The target is a TonB C-terminal domain-containing protein from Christiangramia: MKKNILKNLALGWMLLFAASAFAQDEAVPFAVADKAPAYPGCENLSGEALQDCTSQKIINFVNSNFDTSLGKKLGIVGSTRIVVQFKIDADGNTIDVRSRSLDNDATVRERLQTEANRVVEKLPNMKPAEKEGKKVAILYSLPIQFEVPKTTEEKN

The starting design is a 68-residue minibinder: MSLFEEMKEKFAEMPEEEVVKEIKELFPDDLIEVLELLANNLGPAEDEDGNPVYIKTTMYRLREVEEQ

Co-folded model of the target and the binder:
């Protein structure tokens, strides 16, 4: 019957679509991990303690390495924010670092974004995140709020 | 209230929901969901002349979402 022949052609067509679906890969590159990455010094921890240890060490690294002299150099007074987005990949490397500054001045935005990227790119290699025993990438956002109080002379 | 106290107070008052909104708005081409606040720390620092500078770094876990 012609319908049976068309079914065979449709199956061939569906195989081509299935190949496209396989190219779409179900691996979730930013999957919700069930085990956080381990920053150096956190490797013997598990569960929430591991997540807290890694998160605090990343934050402390950024706070300690951000070049605060940029505030004076760029004429920043008051508060500014840079939002960094980055991944820790399945090898524990920091990748895909991107940042956006909220400053109104384009030159200041570029300088702040460059510095934020520099600092986050210097994160040490980590033990990667895991999901169901498999190493996975994990995506983070890291808002940096940077405040430069100007030394106040008395204002009359 | 001194300028430093005003800045420190303003720094402490920003609501988490505004920070989360900024994360999404600053990367608008990304389909992302903010899953959880992991940590933050407010630490004093100094500029090269020894004047105080405040830096608060916060960390969120994200997930990319698939199109519906």

The binder's second strand pairs, backbone to backbone, with the target strand running from Leu139 to Glu147. Binder Ile55, Thr57 and Met59 reach toward the target helix bearing Ile59 and Asn63, while the binder's second helix and the following loop cover target Arg81, Val83 and Arg100.

All structures and outcomes here are computed predictions, not measurements. Each round mutates the parent, the best design so far, and is compared with it. Residues belong to the binder unless marked as the target's.

## Round 1: Thr58Glu

Thr58Glu appears to impair predicted binding severely. Thr58 lies in the pairing strand, where it rests against target Pro143 and shares a backbone hydrogen bond with it. The variant has no reliable pose, and the old contacts do not explain why, since glutamate could make the same backbone bond.

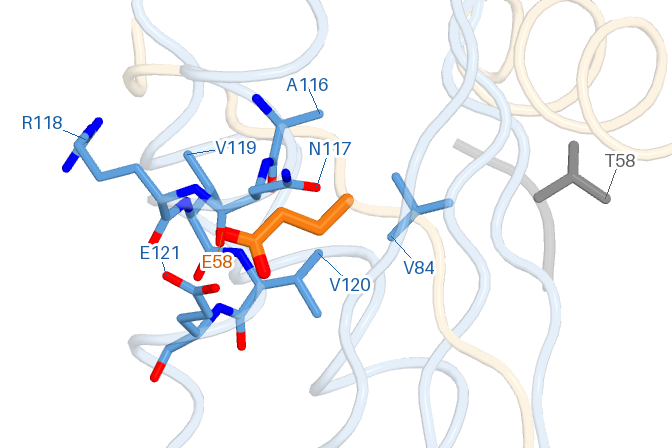
Thr58Glu overlaid on the parent's pose near target Val84 and Ala116 to Glu121, with the old side chain gray, the new one orange and target residues blue. Dashes in these pictures mark polar contacts in a single prediction; only those that persist from model to model count as bonds in the text.

## Round 2: Ile55Thr

Ile55Thr seems to diminish predicted affinity sharply. Ile55 nestles against target Asn63, Phe66 and Ile144, and with threonine the model cannot place the binder confidently. The smaller, more polar side chain probably covers this largely hydrophobic patch poorly.

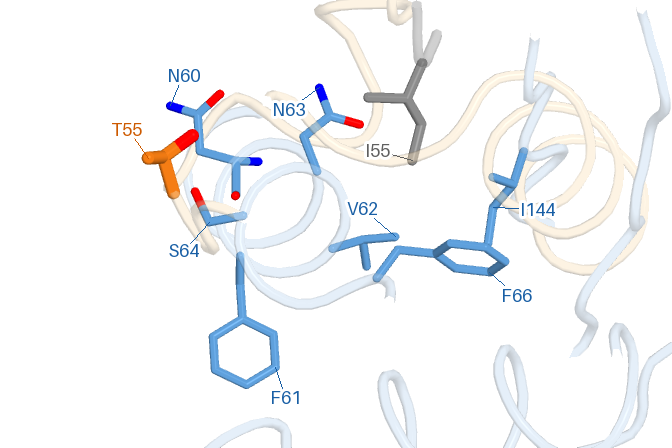
Ile55Thr overlaid on the parent's pose, with target Asn63, Phe66 and Ile144.

## Round 3: Met14Gln, Glu36Leu, Pro52Tyr, Val53Arg

Within the binder, these changes do not appreciably alter predicted affinity. Positions 14, 36 and 52 make little contact before or after. Arg53 hydrogen-bonds to target Thr68, where valine only packed. Arg61 gains a salt bridge to target Asp34 while Asp49 loses one to target Lys72, so gains and losses may cancel.

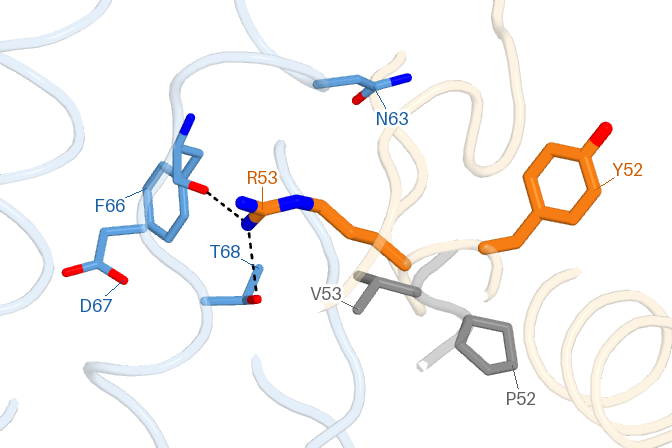
Val53Arg and Pro52Tyr near target Phe66 and Thr68, with the old binder overlaid on the new pose.

## Round 4: Thr57Val

What Thr57Val does to predicted binding is essentially nothing. Valine has threonine's shape without its hydroxyl, so it keeps the contacts with target Ile59, Val62 and Leu142 but merely touches target Asn63 instead of hydrogen-bonding to it. That bond looks dispensable, and the parent stays.

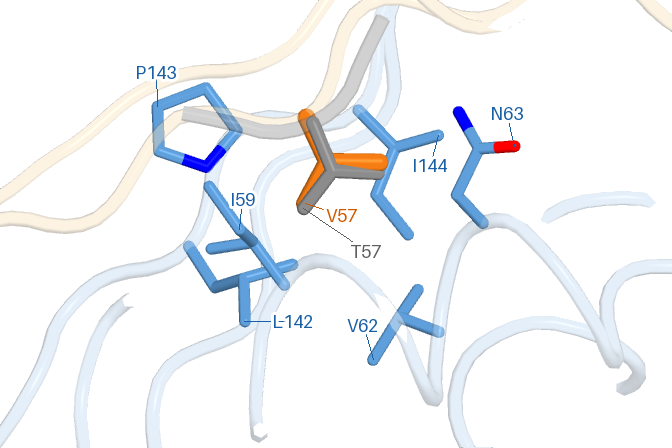
Thr57Val with target Ile59, Val62, Asn63 and Leu142.

## Round 5: Glu22Phe, Glu36Arg, Asn40Lys, Asn51Arg

For this binder, the set hinders predicted binding, and no dependable pose emerges. Of the replaced residues, only Glu22 is well engaged, forming a salt bridge with target Arg81 and touching target Leu102. Phenylalanine cannot supply that charge, though the added positive charges elsewhere may also matter.

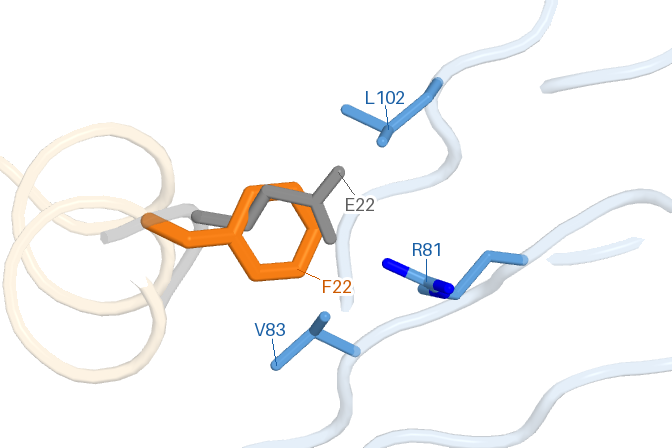
Glu22Phe with target Arg81, Val83 and Leu102.

## Round 6: Phe4Tyr, Asn51Asp, Tyr54Ser, Arg63Ile

These mutations appear to impair modelled binding greatly, leaving the pose uncertain. In the parent, Tyr54 pairs with the backbone of target Glu147 and leans on target Pro149, Arg63 touches target Val32, and positions 4 and 51 have no stable contact. Losing the Tyr54 ring is a plausible cause, but is not tested alone.

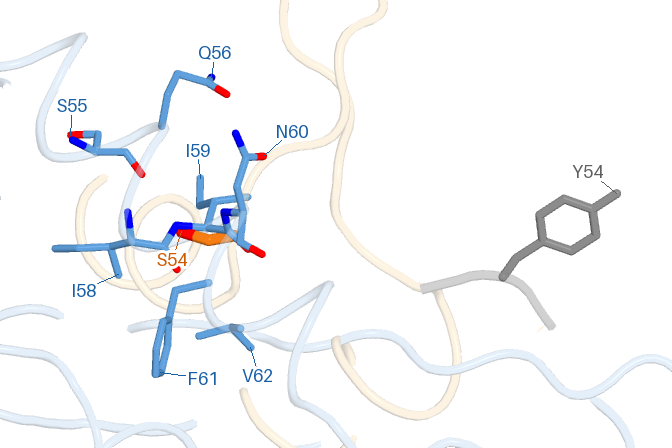
Tyr54Ser overlaid on the parent's pose, with target Ser55, Ile59 and Val62.

## Round 7: Ile23Phe

Ile23Phe seems to leave predicted affinity intact. From the second helix, isoleucine touches target Ser141, and the larger ring also reaches target Val83 and Pro143. The Asp49 salt bridge to target Lys72 disappears, however, and the broader contact brings no net gain.

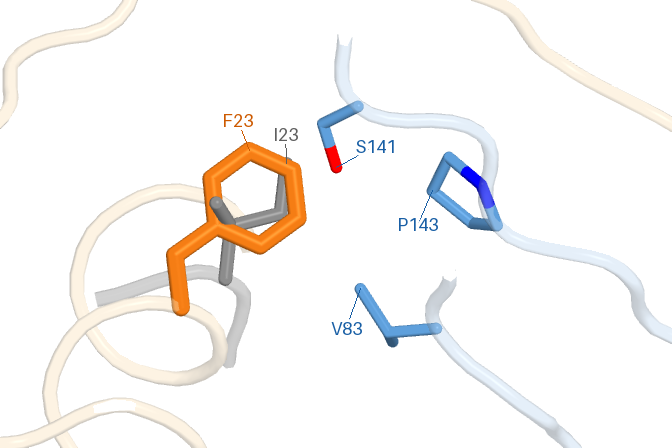
Ile23Phe with target Val83, Ser141 and Pro143.

## Round 8: Phe11Tyr, Lys56Tyr, Thr57Val, Thr58Glu

Within the binder, these changes greatly increase predicted affinity, and the variant becomes the parent. Tyr11 still rests on target Gln145 and now hydrogen-bonds to target Glu147. Tyr56 preserves the backbone pairing with target Gln145, and Val57 sits among target Ile59, Leu142 and Ile144. Glu58 keeps threonine's hold on target Pro143 and adds a salt bridge to target Arg81.

Alone, Thr58Glu is strongly unfavorable and Thr57Val neutral. The benefit of glutamate, if any, thus seems to depend on its companions, and no single mutation can take the credit.

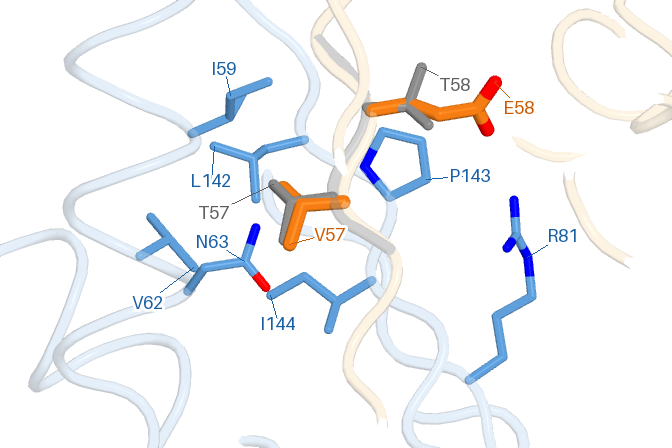
Thr57Val and Thr58Glu with target Ile59, Arg81, Leu142, Pro143 and Ile144.

## Round 9: Leu26Glu, Pro52Tyr, Tyr56Ile, Leu62Phe

This variant reduces predicted binding drastically and has no trustworthy pose. In the parent, Leu26 covers target Val83, Arg100 and Leu102, and Leu62 fits against target Gln85 and Leu139 to Ser141. Charge at the first site or bulk at the second could be disruptive. Pro52, on target Pro149, and Tyr56, paired with target Gln145, cannot be ruled out.

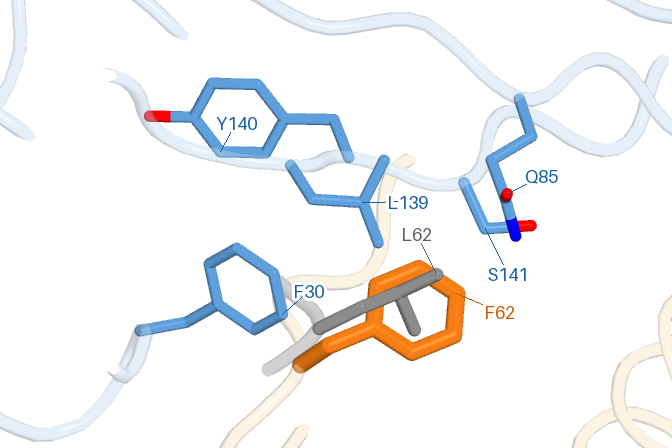
Leu62Phe with target Gln85, Leu139, Tyr140 and Ser141.

## Round 10: Lys10His, Tyr11Leu, Phe27Ser, Asp47His

For this binder, the combination strongly hinders modelled binding, with no settled pose. It removes the groups through which Lys10 and Tyr11 bond to target Glu147, and the Phe27 ring that lies across target Gln85 and Arg98 to Arg100. Asp47 only grazes target Thr68, so the other losses are likelier causes.

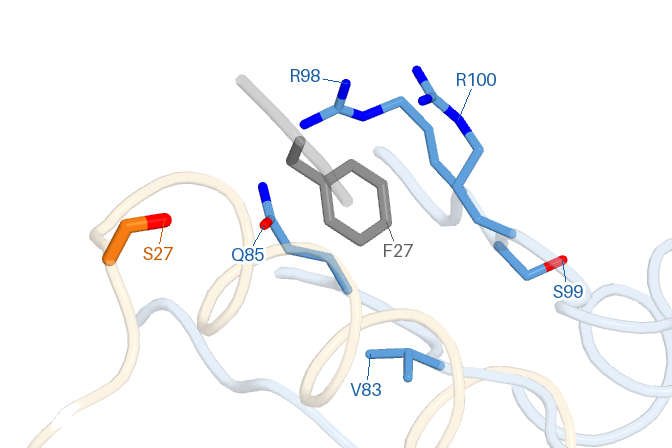
Phe27Ser overlaid on the parent's pose, with target Gln85, Arg98, Ser99 and Arg100.

## Round 11: Leu26Phe

Leu26Phe appears to have no real effect on predicted binding. Phenylalanine meets target Val83, Arg100 and Leu102 just as leucine does and keeps the backbone hydrogen bond to target Arg100. Either hydrophobic side chain seems adequate, and leucine stays.

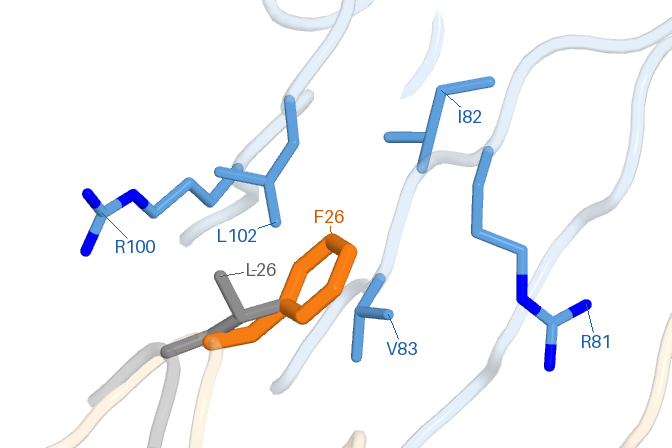
Leu26Phe with target Val83, Arg100 and Leu102.

## Round 12: Val57Asp

Val57Asp seems to diminish predicted affinity steeply, and the binder is no longer placed with confidence. Valine's neighbors, target Ile59, Leu142 and Ile144, are hydrophobic. Neutral threonine is tolerated here in the starting design, but burying a carboxylate probably costs too much in lost hydration.

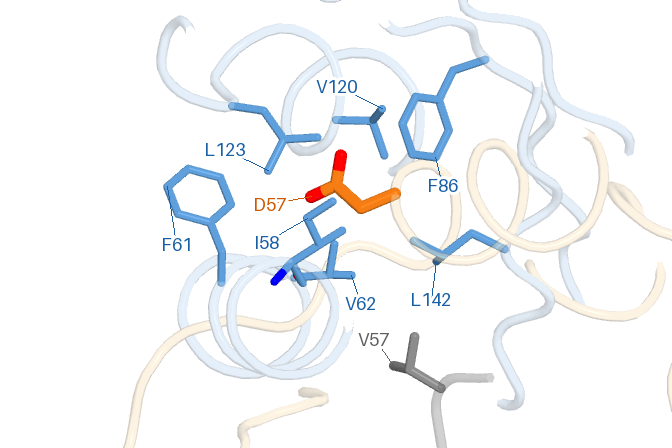
Val57Asp overlaid on the parent's pose, with target Ile58, Val62 and Leu142.

## Round 13: Gly43Met

Within the binder, Gly43Met increases predicted affinity, and it is carried forward. Glycine, in the first strand, scarcely reaches target Asn63. Methionine lies against target Asn63 and Ser64, and nearby Asn41 gains a hydrogen bond to target Asn63. The flexible side chain probably covers helix surface that glycine leaves bare.

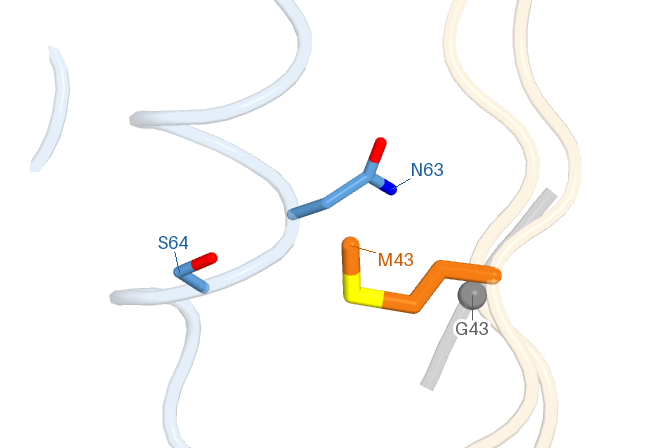
Gly43Met with target Asn63 and Ser64.

## Round 14: Asp30Tyr, Met43Phe, Glu48Asp, Tyr56Leu

What this variant does to predicted binding is reduce it. Tyr30 packs against target Gln85 and Arg98 and hydrogen-bonds to the latter, but gives up aspartate's salt bridge. Phe43 shifts from target Ser64 toward target Ile59 and Asn60, while Asn41 and Ile55 lose their bonds to target Asn63. Asp48 gains hydrogen bonding to target Ser69, and Leu56 keeps the strand pairing. The losses apparently outweigh the gains.

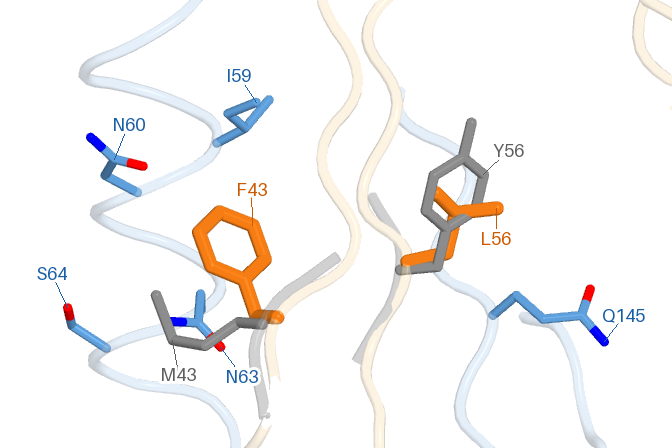
Met43Phe and Tyr56Leu with target Ile59, Asn60, Asn63, Ser64 and Gln145.

## Round 15: Arg61Glu

For this binder, Arg61Glu hinders predicted binding severely and yields no credible pose. Arg61 lies on target Tyr140 and, as round 3 shows, can reach target Asp34. Reversing the charge may repel that aspartate and weaken packing on the ring.

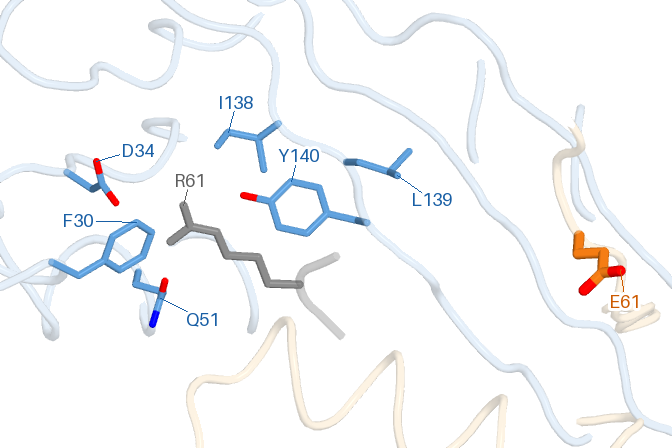
Arg61Glu overlaid on the parent's pose, with target Asp34, Ile138 and Tyr140.

## Round 16: Tyr11Phe, Met43Gly, Glu58Asn, Arg61Leu

These mutations appear to impair predicted binding. Phe11 loses the hydrogen bond to target Glu147, Gly43 gives up methionine's packing, and Asn58 keeps the backbone pairing but not the salt bridge to target Arg81. Leu61 stays on target Tyr140 and adds target Val32 and Ile138. The decline fits round 13, although the individual effects cannot be separated.

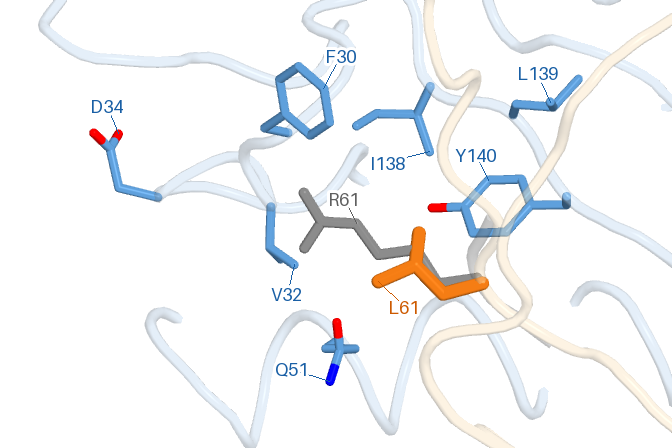
Arg61Leu with target Val32, Ile138 and Tyr140.

## Round 17: Asn41Lys

Asn41Lys seems to leave modelled affinity intact. Lysine still touches target Ile59 but hydrogen-bonds to target Asn60 instead of target Asn63. Glu36, Leu38 and Ile55 each give up some contact without evident cost, and the parent is retained.

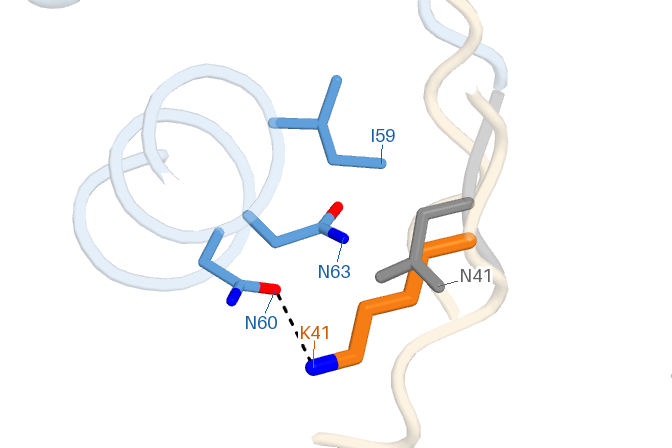
Asn41Lys with target Ile59, Asn60 and Asn63.

## Round 18: Glu36Arg, Leu38Phe, Tyr60His, Arg61Asn

Within the binder, these changes greatly decrease predicted affinity, and the pose becomes unreliable. In the parent, Glu36 hydrogen-bonds to target Gln51, Leu38 and Arg61 both touch target Tyr140, and Tyr60 lies on target Pro143 while pairing with target Ser141. Packing at this end of the strands is probably disturbed, but no one mutation can be blamed.

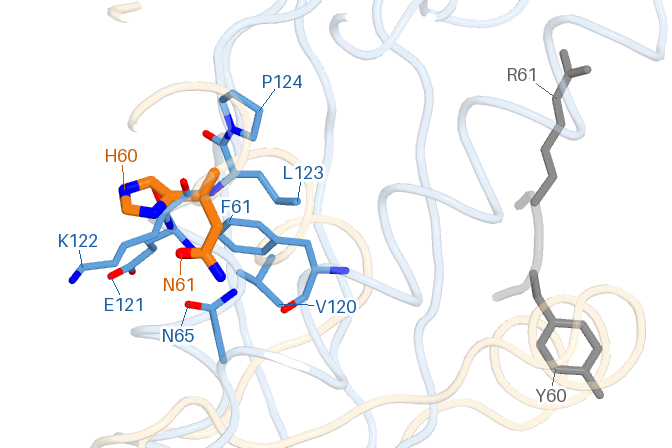
Arg61Asn and Tyr60His overlaid on the parent's pose, with target Phe61, Asn65 and Val120 to Pro124.

## The resulting design

The best design comes from round 13 and carries Phe11Tyr, Gly43Met, Lys56Tyr, Thr57Val and Thr58Glu. It has a confidently modelled interface and is predicted to bind far better than the start.

Its sequence is: MSLFEEMKEKYAEMPEEEVVKEIKELFPDDLIEVLELLANNLMPAEDEDGNPVYIYVEMYRLREVEEQ

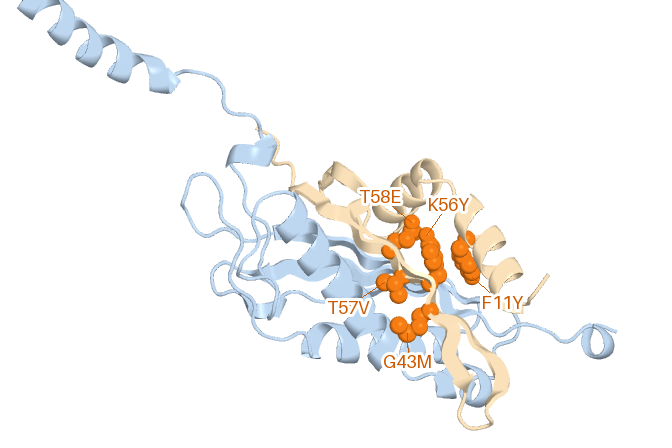
The final complex, with the target pale blue, the binder pale orange and side chains that differ from the start as orange spheres.

## What the target wants

The predictions favor a binder strand, positions 54 to 62, paired with target Leu139 to Glu147. Facing the target helix, they favor isoleucine at 55, a small uncharged residue at 57, and methionine over glycine at 43. Position 26 accepts leucine or phenylalanine over target Val83.

Around this core, the best design matches charges: Glu22 and Glu58 with target Arg81, Asp30 with target Arg98, and Lys10, helped by Tyr11, with target Glu147. Glu58 is favored only alongside Tyr11, Tyr56 and Val57. Phe27, Tyr54, Met59, Tyr60 and Leu62 supply further packing, though none is tested alone.

The predictions argue against threonine at 55, an acid at 57 or 61, and Glu58 introduced by itself. Extra bulk at 23 or 26 brings no predicted gain.